# Side-chain changes in a minibinder against dTDP-4-dehydrorhamnose 3,5-epimerase

The target is a bacterial dTDP-4-dehydrorhamnose 3,5-epimerase.

Target sequence: MAAEAAASDARPEEFAVNVTAPSRFDGPVAEAFRKATSDRTPLFVPTVHYADDRGWSLMNQLQGVMSGDGQVNFSVQYPGVVKAWHRHTKQTDFWMCLVGHIKVGVLDQDSGRAWSIVIGEKRPGVVIIPPPLWHGAATVGNEQAGLLYYVTHAYDPANPDEERTPPDAFSGFPWHVEHR

Starting binder sequence: SLKQKVNELAAELMPHFARRDVGDVYLSVDLSDDDEIEVDSTIDSDEPEYVAQVVSEFHDALQDAFDDYLS

All structures and binding outcomes described here are computed predictions, not measurements.

## 1. R19Y

R19Y, in the binder's first helix, lowers predicted affinity. The arginine only grazes target V99, whereas the tyrosine lies against both V99 and W56. Elsewhere, binder Y26 exchanges its contacts with target S75 and K83 for N73. These mixed shifts do not clearly explain the decline, and the starting sequence remains the working design.

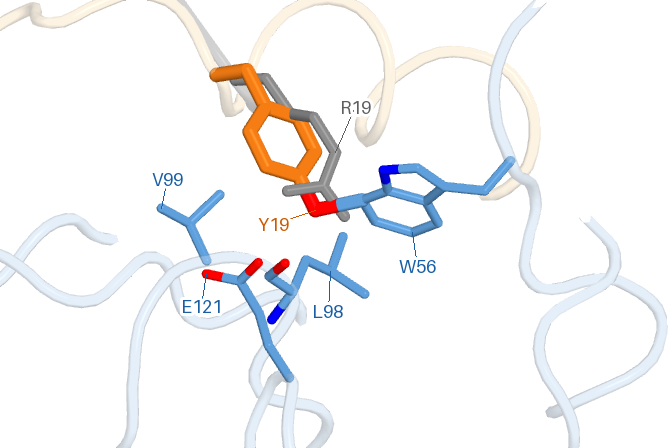
R19Y beside target W56, L98, V99 and E121, with the old side chain in gray, the new one in orange and target residues in blue. Only one of the repeated predictions is pictured each time, with dashes for its possible hydrogen bonds; a bond that most other predictions lack is treated as absent in the text.

## 2. P15E

The P15E mutant is a far poorer predicted binder. In the working design this helix proline rests on target L98; with glutamate, the binder cannot be placed reliably on the target. A plausible reason is the cost of drawing a charge out of water and against a hydrophobic surface. Proline stays.

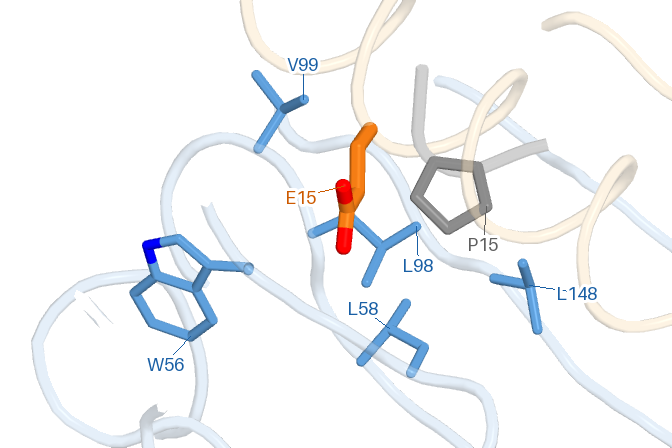
P15E laid onto the working design's pose, near target W56, L58, L98, V99 and L148.

## 3. A11W

Predicted affinity rises with A11W. The small helix alanine touches only target M66, while tryptophan reaches into a largely hydrophobic pocket formed by target L62, M66, V72, M96, L148, Y149 and Y150. It also hydrogen bonds to target Q61. The indole probably suits this site because it combines a broad nonpolar surface with a hydrogen bond donor. A11W enters the working design.

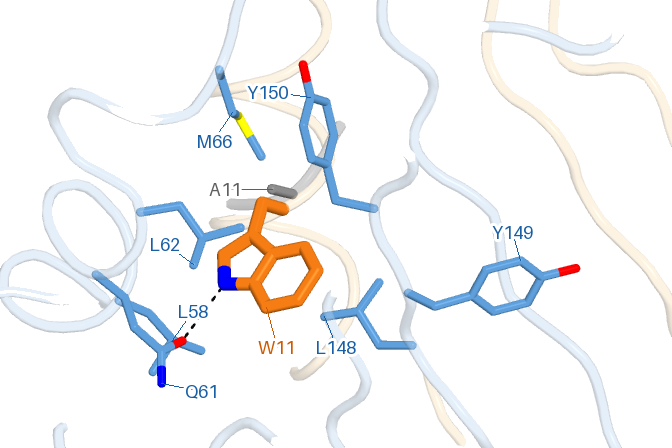
A11W among target L58, Q61, L62, M66, L148, Y149 and Y150.

## 4. M14E

M14E is expected to hurt severely. The methionine, about a helical turn beyond binder W11, lies against target F74 and L148, and the glutamate mutant has no dependable modelled placement. Although the side chains are similar in length, these nonpolar neighbours presumably offer a carboxylate nothing to replace the water it would shed. The change is dropped.

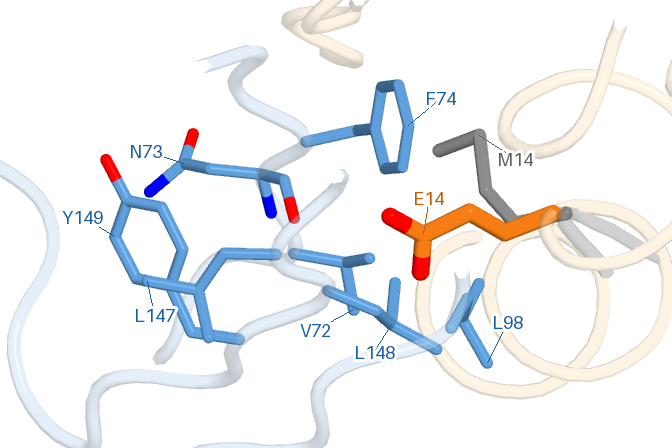
M14E superimposed on the working design's pose, with target V72, F74, L98 and L148.

## 5. D24E

With D24E, in the binder's first strand, the mutant outperforms the working design in silico. Aspartate touches target Y78 and makes a backbone hydrogen bond with it. Glutamate gives up that bond but stays against Y78 and forms a salt bridge with target K83, probably helped by its extra methylene. Binder V22 also gains contacts with target V76 and Q144, and binder H16 with target R54, while binder L27 leaves target F74. D24E is carried forward alongside A11W.

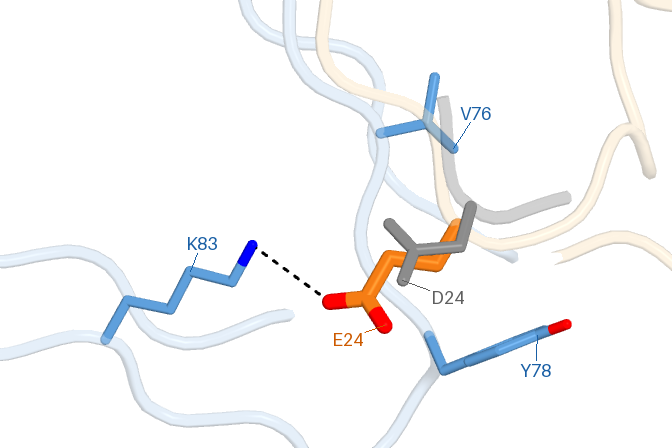
D24E next to target V76, Y78 and K83.

## 6. W11M

The predicted effect of W11M is strongly negative. Methionine still meets target L62, M66, V72, M96 and L148, but it loses L58, Y149, Y150 and the hydrogen bond to Q61. A slender, flexible chain seems unable to fill the pocket as the rigid indole does, so tryptophan is retained.

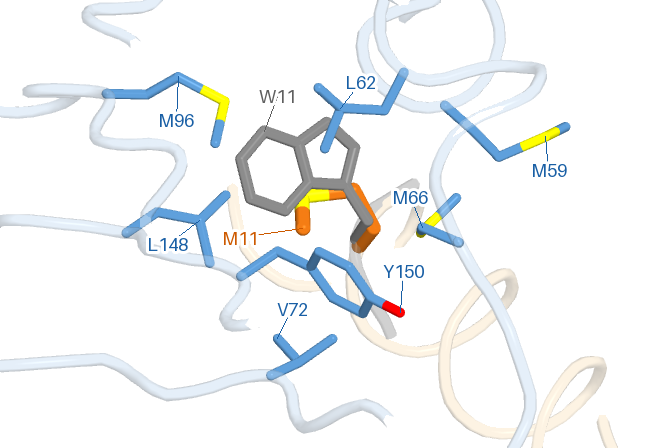
W11M with target M59, L62, M66, V72, M96, L148 and Y150.

## 7. W11F

W11F underperforms in silico by a wide margin. Phenylalanine keeps target L58, L62, M66, M96 and L148 within reach, but not V72, Y149 or Y150, and its ring has no donor for target Q61. Aromatic character alone therefore appears insufficient, and the working design is unchanged.

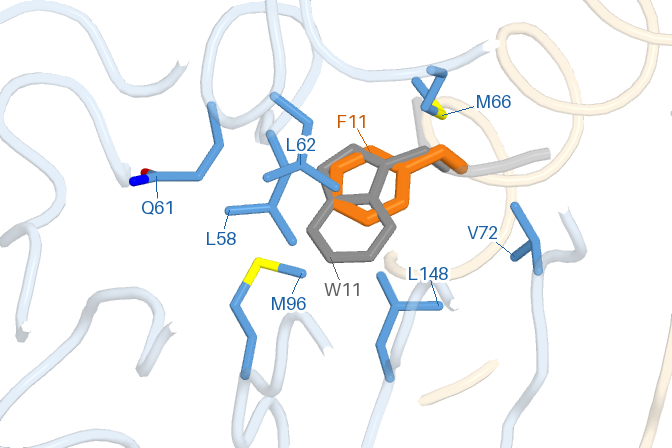
W11F surrounded by target L58, Q61, L62, M66, V72, M96 and L148.

## 8. W11L

Predicted affinity falls steeply with W11L. Of tryptophan's target partners, leucine retains only L58, L62, M66 and L148. Like methionine and phenylalanine, it forfeits both the pocket's tyrosines and the bond to target Q61, so these mutants cannot separate the value of size from that of hydrogen bonding. W11 stays.

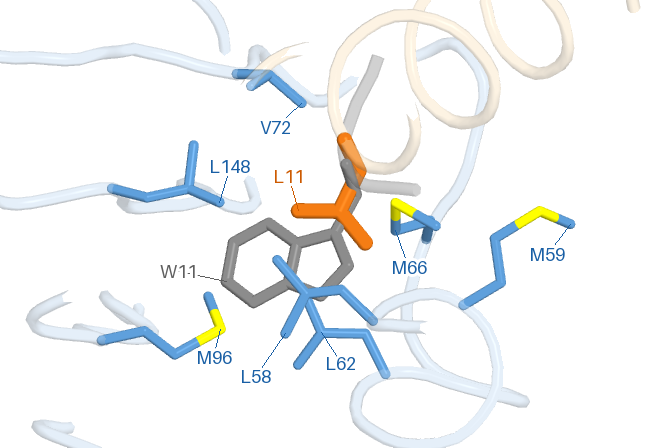
W11L among target L58, M59, L62, M66, V72, M96 and L148.

## 9. E12R

E12R makes a poorer predicted binder. The helix glutamate leans on target M59, whereas arginine finds no consistent partner, and neighbouring binder W11 loses touch with target L58. The glutamate has no modelled salt bridge to the target, so the cost may reflect disturbed packing as much as the reversed charge. The change is not kept.

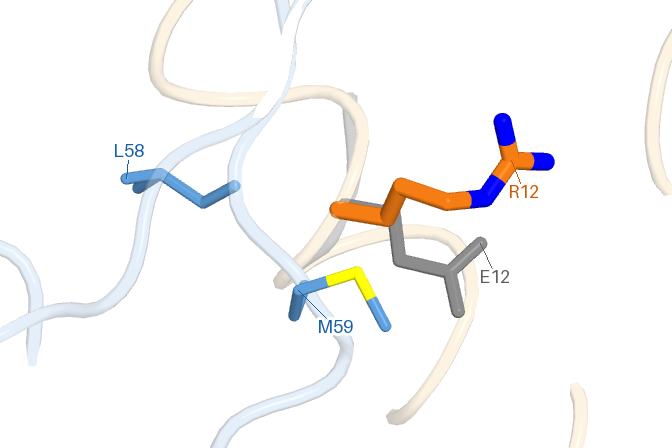
E12R beside target L58 and M59.

## 10. P15K

With P15K, predicted affinity drops sharply. In the current working design the proline sits against target W56, L58 and L98, while the lysine mutant yields no trustworthy arrangement of the complex. Since glutamate fares similarly, this patch likely disfavours a longer, charged side chain of either sign, although proline's influence on helix shape may also matter. Proline is retained.

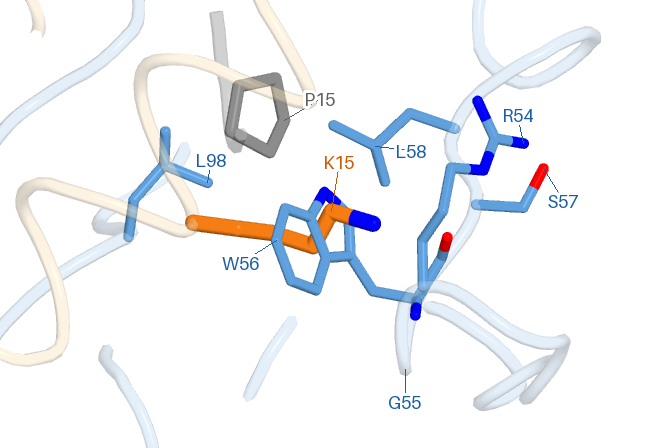
P15K laid onto the working design's pose, near target R54, W56, L58 and L98.

## 11. Q4E

Q4E leaves predicted affinity about the same. Near the start of the helix, glutamine and glutamate both contact target M66 and S67. Their nearly identical shapes appear to serve equally well, with the added charge tolerated here. The working design keeps Q4.

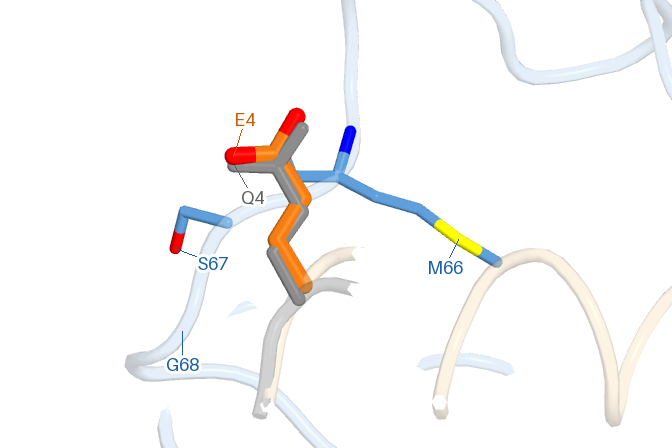
Q4E alongside target M66, S67 and G68.

## 12. M14A

The M14A mutant is a much poorer predicted binder. Alanine still touches target L148 but no longer reaches F74, and backbone hydrogen bonds from binder V22 and V29 to target Q144 and Q71, respectively, disappear. Taken with M14E, this suggests that the position needs both length and nonpolar character. Methionine remains.

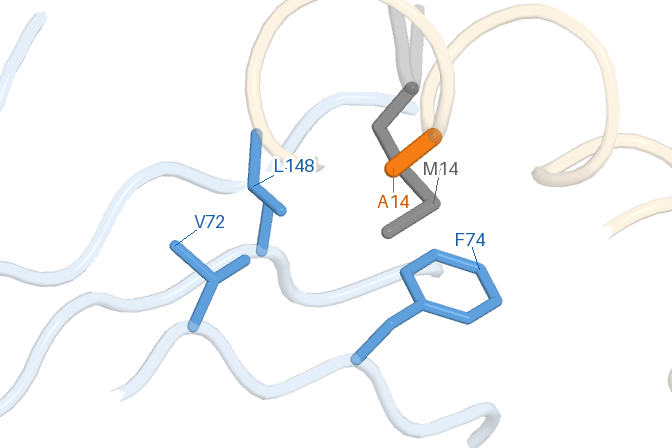
M14A with target V72, F74 and L148.

## 13. N7W

N7W has a large negative predicted effect. From the helix, asparagine hydrogen bonds to the backbone of target loop residues S67 and G70 and touches V72 and Y150. Tryptophan spreads further, onto target M66 and Q71, but makes neither bond. Binder K3 also loses its hydrogen bond to target G70, as does binder W11 to target Q61. The wider contact apparently cannot repay these polar losses, and the change is discarded.

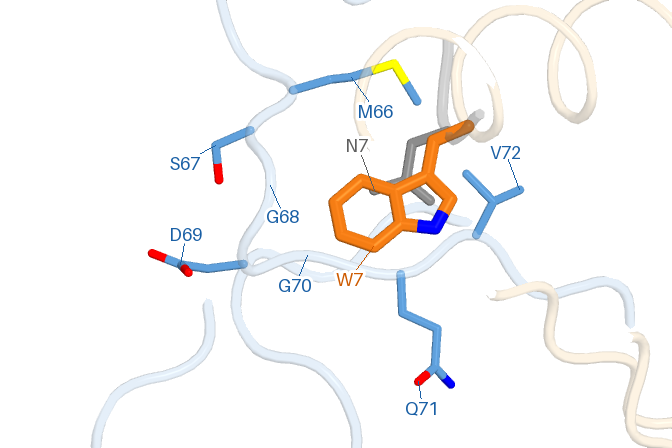
N7W against the target segment from M66 to V72.

## 14. N7I

N7I is expected to hurt greatly. Isoleucine contacts target G68 and Y150, but its hydrocarbon side chain cannot reproduce the amide's bonds to the target backbone, and binder K3 again loses its bond to target G70. Because isoleucine is much smaller than tryptophan, missing hydrogen bonds account for both results better than bulk alone does. Asparagine stays.

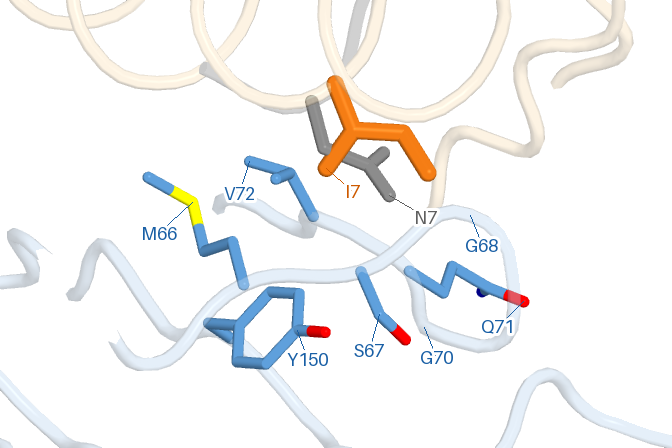
N7I near target M66, S67, G68, G70, Q71, V72 and Y150.

## 15. D21F

D21F, in the loop between the binder's first helix and first strand, gives a better predicted binder. Aspartate merely brushes target Q144; phenylalanine settles against target F74 and makes a backbone hydrogen bond with Q144. The ring plausibly extends the hydrophobic interface, as binder L27 regains target F74 and binder M14 reaches target L98. Meanwhile, binder R20 loses its salt bridges to target E121 and E143, and binder R19 pairs with E121 instead. D21F joins the working design.

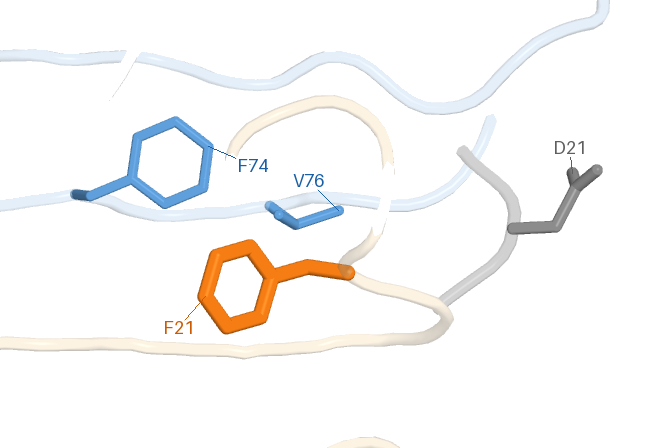
D21F beside target F74 and V76, with the previous binder laid onto the new pose.

## The resulting design and the target's preferences

The best design overall combines A11W, D24E and D21F. It is a far better predicted binder than the starting sequence, and its interface is modelled with confidence.

Final binder sequence: SLKQKVNELAWELMPHFARRFVGEVYLSVDLSDDDEIEVDSTIDSDEPEYVAQVVSEFHDALQDAFDDYLS

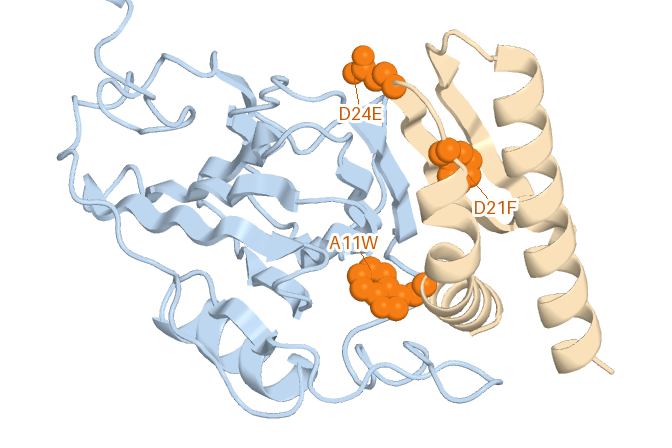
The whole final complex, with the target in pale blue, the binder in pale orange and the side chains changed by A11W, D21F and D24E as orange spheres.

The predictions favor a binder helix that presents nonpolar side chains to the target's hydrophobic surface. Position 11 does best with tryptophan, which spans the pocket from target L58 to Y149 and Y150 and bonds to Q61. Position 14 calls for a long nonpolar residue such as methionine against target F74 and L148, and position 15 prefers proline to either charged residue tried. An aromatic ring at loop position 21 adds further contact with target F74.

Polar residues are favored where they have suitable partners: asparagine at binder position 7 for the backbone of target S67 and G70, and glutamate at position 24 for target K83. Position 12 prefers glutamate to arginine, while position 4 accepts glutamine or glutamate. Binder V25, L27 and V29 pair through their backbones with target V76, F74 and V72, although their side-chain preferences are untested.

The predictions argue against charge at binder positions 14 and 15, smaller side chains at 11 and 14, hydrophobic replacements at 7 and tyrosine at 19. As N7W and R19Y show, touching more of the target does not by itself raise predicted affinity.